# Side-chain substitutions in a nanobody against aryl-sulfate sulfotransferase

The target was aryl-sulfate sulfotransferase from Alphaproteobacteria, possibly a single domain of it: MRVTEMLQQSPMNERATKAVHPIRNVRVHGRRTSVRLEPEFWEGLNELLERENVTLDDFCNHVEARKGDASFSSTMRSQILGYFRRR

The starting nanobody, numbered sequentially along its chain, was: EVQLVESGGGVVQPGGSLRLSCAASGFTGRFYADYWYRQAAGIERELIAAIFLLGDTEYVDSVKGRFTISRDNSENTMYLQMNSLRAEDTGLYYCATVQKDESGQLRKYWGQGTLVTVSS

Structure prediction before any mutation:
């Protein structure tokens, strides 16, 4: 019998991992890149994408076009914050 | 085949105005940044104005308040409204756009330039 095996495959472990995972893969120039942002930035980004009817890929290309010599993550945060401050 | 064509350049007196246009054709995707550059004789090409995907704009200090970049997405055309022109604004004006190429990578594409001469 596999009762012990079923109990160790708890859905709680999968949900807990997803709930605390601030890292997401994004695509820039066709390459996958891992980005860590605070949850509030991911929430703000999702709202931005919906309001502007743009994809995450479009936003990342926008960030790449703007970042110059700054880091991608730093530019991403500033663009998300700046969007909401300009509105 | 992608192409950017500038127009609207000419000769104007100091204090005058010009509106430059840059029509894009052959692009199938979304722009990420549109730019205007200018180049005076013997000097490197200088970025003067930018407009980005989300509508935000940037200008160099020497044109701020006098020049306005804008874009009409339905006509796939960007513009530069130039007011209060000065002799030092004389030069070749180039548009440029950042879009994806066929491989999915961002690439900057350039127009041929249009001449603006500010002289009495």
């Amino acid at each position: 019998m596999r009762v012990t095996e079923m109990l160790q495959q708890s859905p709680m472990n999968e949900r807990a991992t997803k709930a605390v995972h601030p890292i997401r893969n994004v695509r820039v120039h066709g390459r996958r890149t891992s980005v860590r942002l605070e949850p509030e930035f991911w929430e703000g980004l999702n709202e931005l994408l919906e309001r502007e009817n743009v994809t995450l890929d479009d936003f990342c290309n926008h960030v790449e076009a703007r970042k110059g010599d700054a880091s991608f993550s730093s530019t991403m945060r500033s663009q998300i914050l700046g969007y909401f401050r300009r509105r | 085949e992608v192409q950017l064509v500038e127009s609207g350049g000419g000769v104007v007196q100091p204090g005058g105005s010009l509106r430059l246009s840059c029509a894009a054709s052959g692009f199938t995707g979304r722009f990420y940044a549109d730019y205007w550059y200018r180049q005076a004789a013997g000097i490197e090409r200088e970025l003067i104005a930018a407009i980005f995907l989300l509508g935000d704009t940037e200008y160099v200090d020497s044109v701020k308040g006098r020049f306005t970049i804008s874009r009409d997405n339905s006509e796939n055309t960007m513009y530069l409204q130039m007011n209060s022109l000065r002799a030092e604004d004389t030069g070749l004006y180039y548009c440029a756009t950042v879009q994806k190429d066929e491989s999915g990578q961002l690439r900057k594409y350039w127009g041929q330039g249009t001449l603006v001469t500010v002289s009495s």

All structures and effects reported here were computed by a predictive model, not measured.

## CDR3 and the target loop

The first candidate changed binder aspartate 34 to methionine and glutamine 105 to arginine. Asp34 had no steady target contact, and Gln105 only grazed target His29. The variant's engagement with the target likely intensified, and both substitutions were kept. Met34 made no steady contact either, but Arg105 lay against His29, and binder Gly104 gained a backbone hydrogen bond to target Gly30. Better seating of CDR3 may explain the gain.

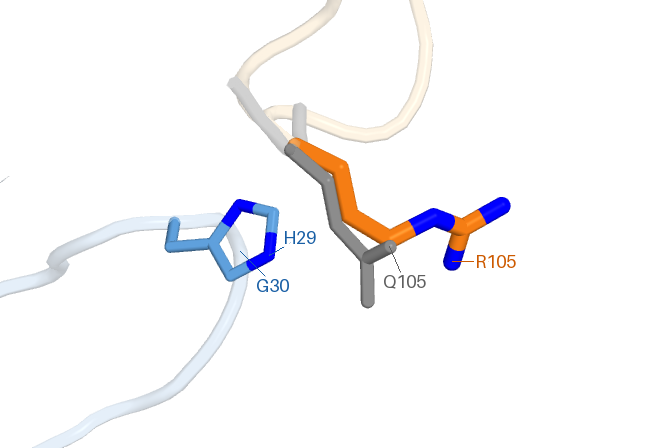
Glutamine 105 to arginine beside target His29 and Gly30, with the old side chain gray, the new one orange and target residues blue. The close-ups each come from a single predicted structure, whose polar contacts are dashed; the text goes by what most predictions agree on, which may be fewer bonds.

## CDR1, CDR2 and the helical face

The second candidate changed phenylalanine 52 to tyrosine and lysine 100 to glutamine. Phe52 had rested on target His62 and Arg66, while Lys100 brushed target Asp58 and Asn61. With these substitutions, the binder was expected to bind more tightly, and it became the best design so far. Tyr52 retained only Arg66, and Gln100 grazed Asn61. Elsewhere, binder Asp56 gained a salt bridge to target Arg86 and binder Leu106 reached target Ala65, though binder Leu54 left His62. The benefit may therefore have been indirect.

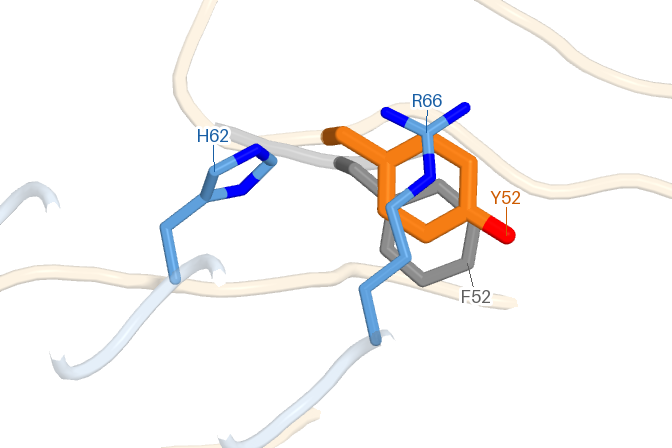
Phenylalanine 52 to tyrosine, with target His62 and Arg66.

Next came tyrosine 52 to asparagine and serine 103 to histidine, replacing the ring on target Arg66 and a marginal contact with target Gly30. Predicted engagement was greatly reduced relative to the best design so far. No reliable pose emerged, possibly because asparagine is too small to cover the arginine as a ring does.

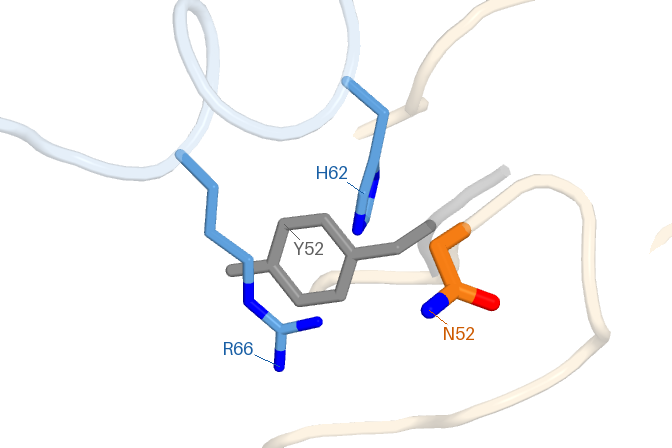
Tyrosine 52 to asparagine, overlaid on the earlier pose, with target His62 and Arg66.

The fourth candidate combined arginine 30 to glycine with tyrosine 52 to arginine. Arg30 had formed a salt bridge with target Asp58 and a hydrogen bond to the backbone of target Asn53; Tyr52 had covered target Arg66. Given these substitutions, the model expected much diminished binding and could not place the binder with confidence. Removing a charge pair while setting two arginines together was a plausible cause.

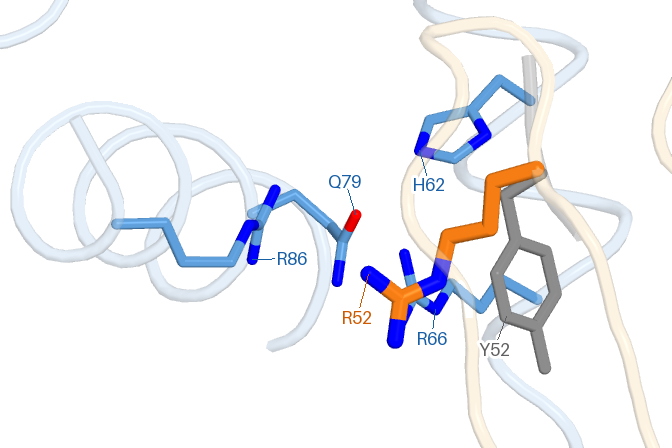
Tyrosine 52 to arginine, overlaid on the earlier pose, near target His62, Arg66 and Arg86.

Arginine 30 to tyrosine was then paired with tyrosine 35 to methionine, replacing the partner of target Asp58 and a residue that skimmed target Ala65. Engagement likely faded sharply, and the pose was uncertain. Tyrosine can donate a hydrogen bond, but it lacks the positive charge that the aspartate probably favored.

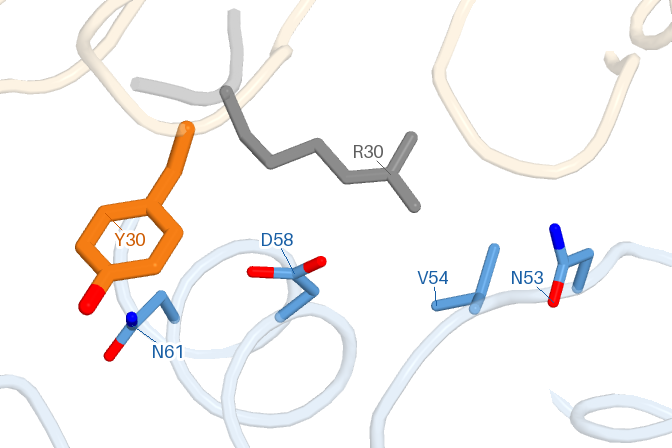
Arginine 30 to tyrosine, with target Asn53 and Asp58.

The sixth candidate changed tyrosine 32 to leucine and leucine 54 to asparagine. Tyr32 had hydrogen-bonded to target Asp58 and Asn61 and leaned on target His62, while Leu54 sat against target Leu48, Glu52 and Phe59. The binder was expected to bind far less tightly. No dependable complex was obtained, perhaps because a polar site received a hydrocarbon while a largely hydrophobic patch received an amide.

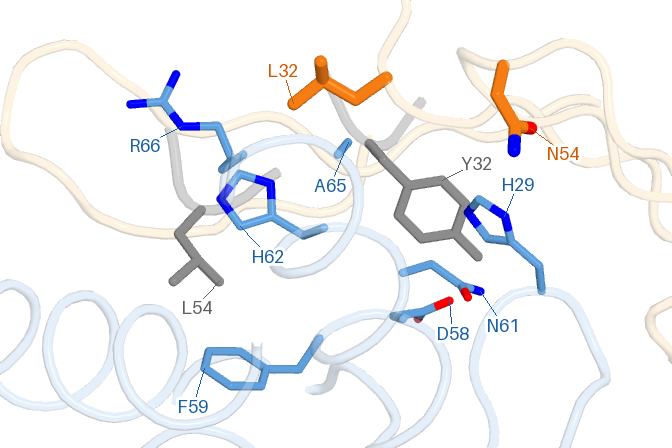
Tyrosine 32 to leucine and leucine 54 to asparagine, with target Asp58, Phe59 and Asn61.

The seventh changed tyrosine 52 to phenylalanine and leucine 53 to tryptophan, at positions touching target Arg66 and His62, respectively. Predicted engagement fell far below that of the best design so far. Phe52 held Arg66, and Trp53 spread over target Val54, Asp58, Phe59 and His62. However, the hydrogen bonds to target Asn53 and Gly30 disappeared, as did contact between binder Leu54 and target Glu52. Since Phe52 had been tolerated earlier, the bulky tryptophan was the likelier cause.

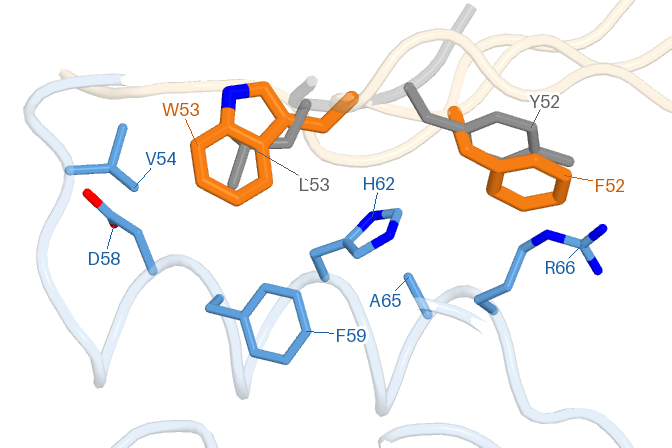
Leucine 53 to tryptophan and tyrosine 52 to phenylalanine, with target Val54, Phe59, His62 and Arg66.

Arginine 30 to tryptophan and tyrosine 32 to lysine next replaced both polar partners of target Asp58. The model expected severely diminished binding and gave no trustworthy pose. A positive charge at binder position 32 apparently could not make up for the original arrangement.

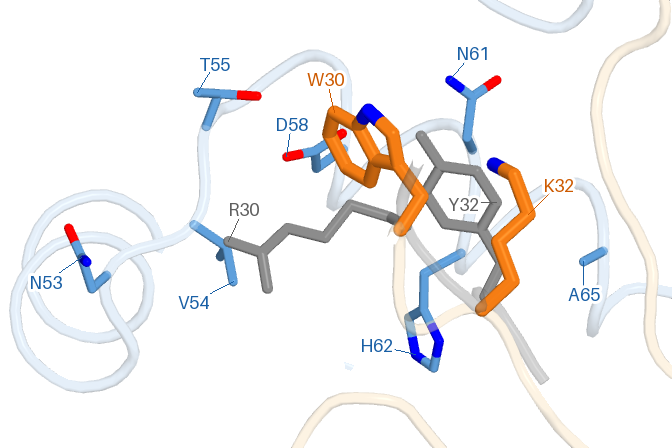
Arginine 30 to tryptophan and tyrosine 32 to lysine, overlaid on the earlier pose, near target Asp58 and Asn61.

## The helical face and the loop together

The ninth candidate changed tyrosine 32 to phenylalanine, tyrosine 52 to isoleucine, aspartate 56 to asparagine and serine 103 to asparagine. The tyrosines had met the target's helical face, Asp56 had bridged target Arg66 and Arg86, and Ser103 had grazed target Gly30. Engagement likely weakened greatly, and the binder's placement was unresolved. Losing the hydroxyl at position 32, the ring at 52 or the charge at 56 could each have contributed.

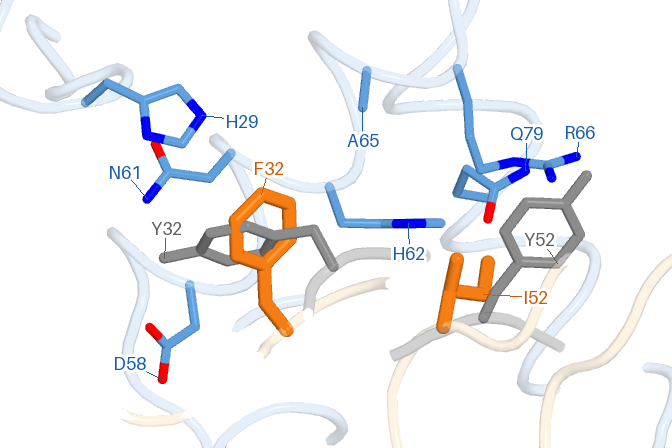
Tyrosine 32 to phenylalanine and tyrosine 52 to isoleucine, with target Asp58, Asn61 and Arg66.

The tenth combined arginine 30 to glycine, methionine 34 to leucine, serine 103 to asparagine and arginine 105 to leucine. Arg30 had paired with target Asp58, and Arg105 had lain on target His29, near the like charge of target Arg31; the other two made little or no contact. This binder was expected to bind much less tightly. It had no reliable pose, and any relief of repulsion was presumably outweighed by lost arginine contacts.

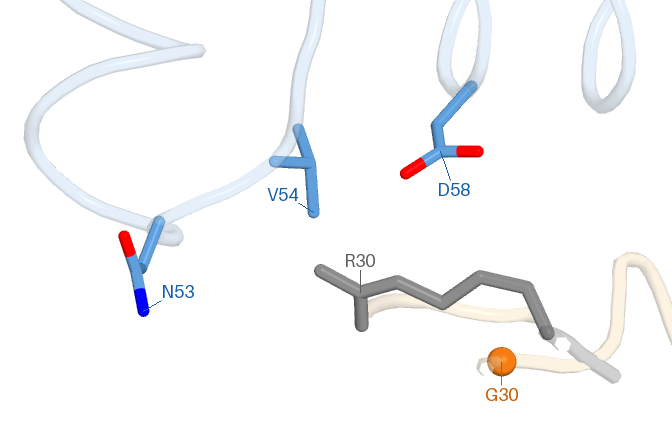
Arginine 30 to glycine, overlaid on the earlier pose, with target Asn53, Val54 and Asp58.

The eleventh changed tyrosine 32 to asparagine, tyrosine 52 to tryptophan, glycine 104 to serine and leucine 106 to glutamine. Besides the tyrosines' helical contacts, this involved the Gly104 bond to target Gly30 and the packing of Leu106 against target His29, Asn61, Glu64 and Ala65. Predicted engagement was heavily reduced. In a shifted pose, Asn32 touched only target His62, and Trp52 covered target His62 and Arg66. Neither new CDR3 residue held the target, and binder Arg30 and Glu58 lost their salt bridges, suggesting that the contacts depended on one another.

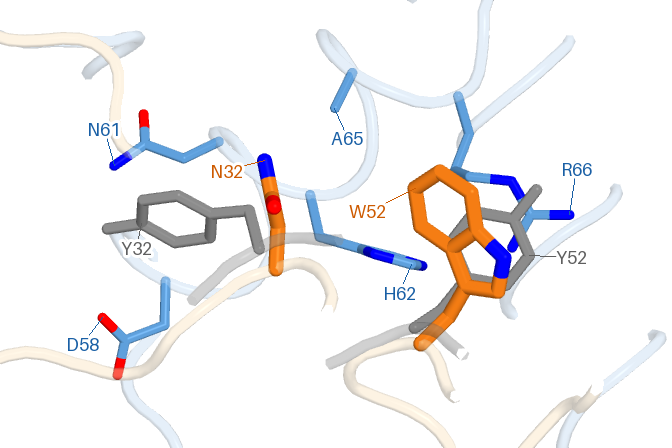
Tyrosine 32 to asparagine and tyrosine 52 to tryptophan, with target Asp58, His62 and Arg66.

The twelfth carried tyrosine 32 to leucine, tyrosine 52 to tryptophan, leucine 54 to arginine and glycine 104 to threonine. Their target partners had included Asp58, Arg66, Phe59 and Gly30, respectively. The model expected far weaker binding and found no convincing arrangement. A charge on the hydrophobic patch was one of several possible causes.

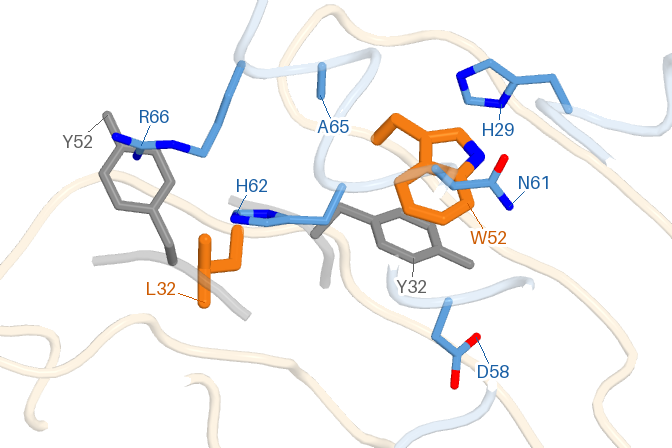
Tyrosine 32 to leucine and tyrosine 52 to tryptophan, with target Asp58, Asn61 and Arg66.

Leucine 54 to arginine and glycine 104 to arginine then altered the contact with target Leu48, Glu52 and Phe59 and the backbone bond to target Gly30. Engagement likely faded steeply. The pose was uncertain even with the tyrosines intact, suggesting that a long, charged side chain suited at least one of these sites poorly.

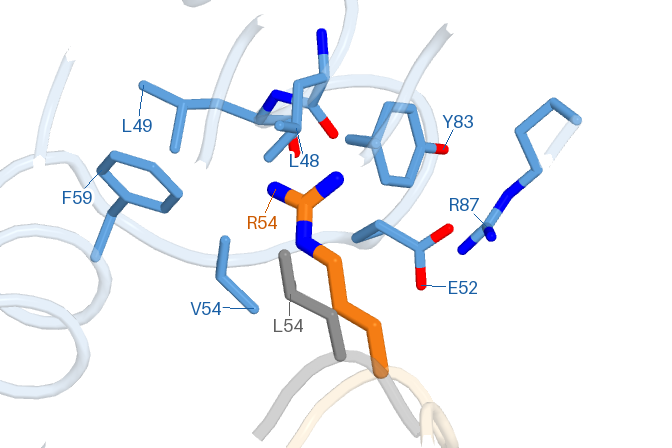
Leucine 54 to arginine, overlaid on the earlier pose, among target Leu48, Glu52, Phe59 and Tyr83.

The fourteenth candidate changed tyrosine 32 to leucine, glycine 104 to tyrosine, arginine 105 to glutamine and leucine 106 to threonine. Tyr32 had bonded to target Asp58 and Asn61, and the others had held target His29 and Gly30. The binder was expected to bind far less tightly. Leu32 touched only Asn61, Tyr104 lay on His29 and Gly30, and Gln105 and Thr106 made little or no contact. New hydrogen bonds to target His29 and Arg86 seemingly could not offset these losses and that of the Arg86 salt bridge.

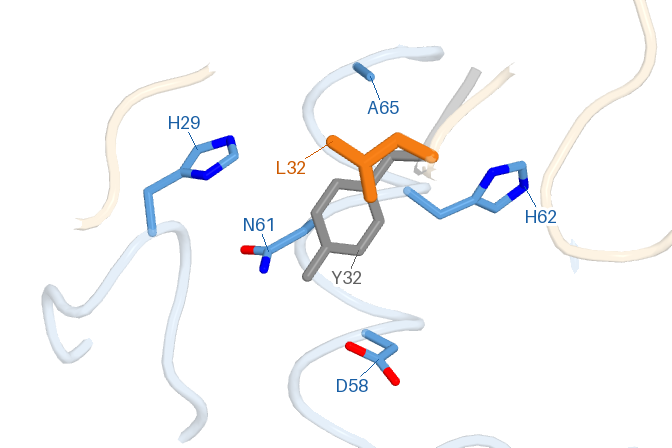
Tyrosine 32 to leucine, with target Asp58, Asn61 and His62.

The fifteenth combined leucine 54 to isoleucine, glutamate 58 to tryptophan, arginine 105 to threonine and leucine 106 to serine. Leu54 had occupied the hydrophobic patch, Glu58 had paired with target Arg66, and the other two had rested on target His29. Predicted engagement was much lower than for the best design so far, with no credible pose. The lost charge and smaller CDR3 side chains may have mattered more than the conservative isoleucine.

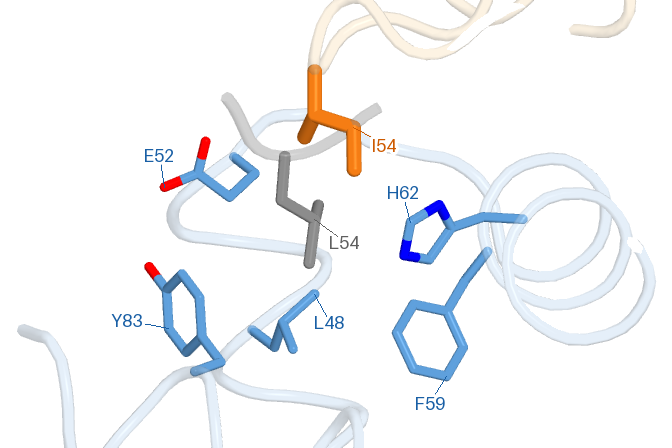
Leucine 54 to isoleucine, with target Leu48, Glu52 and Phe59.

## The rim of the interface

The sixteenth candidate, still built on the second, changed phenylalanine 31 to leucine, valine 98 to isoleucine, glutamine 99 to threonine and serine 103 to tyrosine. Phe31 and Gln99 had no steady contact, while Val98 and Ser103 just reached target Ala65 and Gly30, respectively. Given these substitutions, the model expected improved binding, and all were kept. Ile98 now packed against Ala65, Tyr103 still only grazed Gly30, and the other two remained without steady contact. Isoleucine's extra carbon may have filled a small gap, although its effect was not isolated.

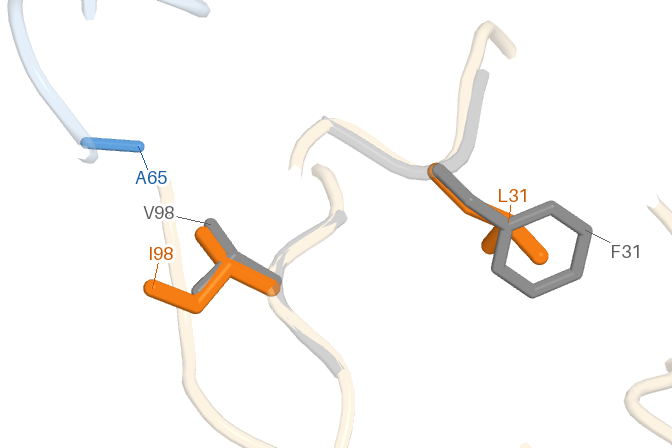
Valine 98 to isoleucine and phenylalanine 31 to leucine, with target Ala65.

## The interface as a whole

The sixteenth candidate was the best overall, with a confidently modelled interface and far better predicted binding than the start. It united the substitutions of the first, second and sixteenth candidates: EVQLVESGGGVVQPGGSLRLSCAASGFTGRLYAMYWYRQAAGIERELIAAIYLLGDTEYVDSVKGRFTISRDNSENTMYLQMNSLRAEDTGLYYCATITQDEYGRLRKYWGQGTLVTVSS

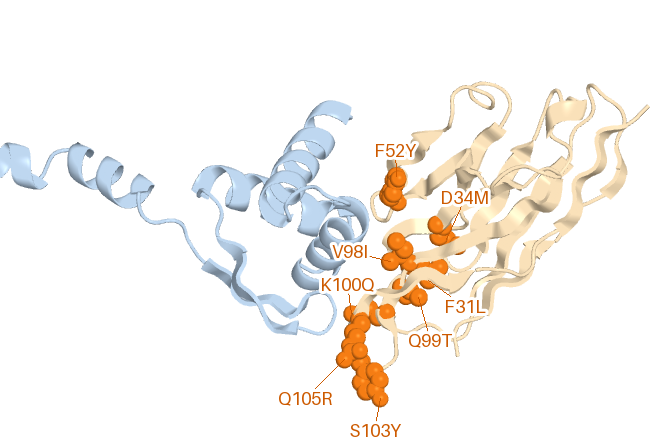
The final complex, with the target pale blue, the binder pale orange and side chains that differ from the start as orange spheres.

On the helical face, the predictions favored complementary charges: binder Arg30 against target Asp58, and binder Asp56 and Glu58 against the basic patch of target Arg66 and Arg86. They also favored a hydrogen-bonding tyrosine at binder position 32 for target Asp58 and Asn61, and a tyrosine-sized ring at 52 for Arg66. Leucines at binder positions 53 and 54 suited the surface formed by target Leu48, Val54, Phe59 and His62.

In CDR3, the preferred binder had Gly104 pairing with the backbone of target Gly30, Arg105 on target His29, and hydrophobic Ile98 and Leu106 around target Ala65. Because substitutions always came in groups, these individual preferences remain inferences.

Predicted gains came with changes at lightly engaged positions and a conservative exchange of rings. The predictions argued against removing the salt bridges or Tyr32, putting polar side chains at binder positions 54 or 106, and adding bulk at 53 or 104, even where a larger residue touched more of the target.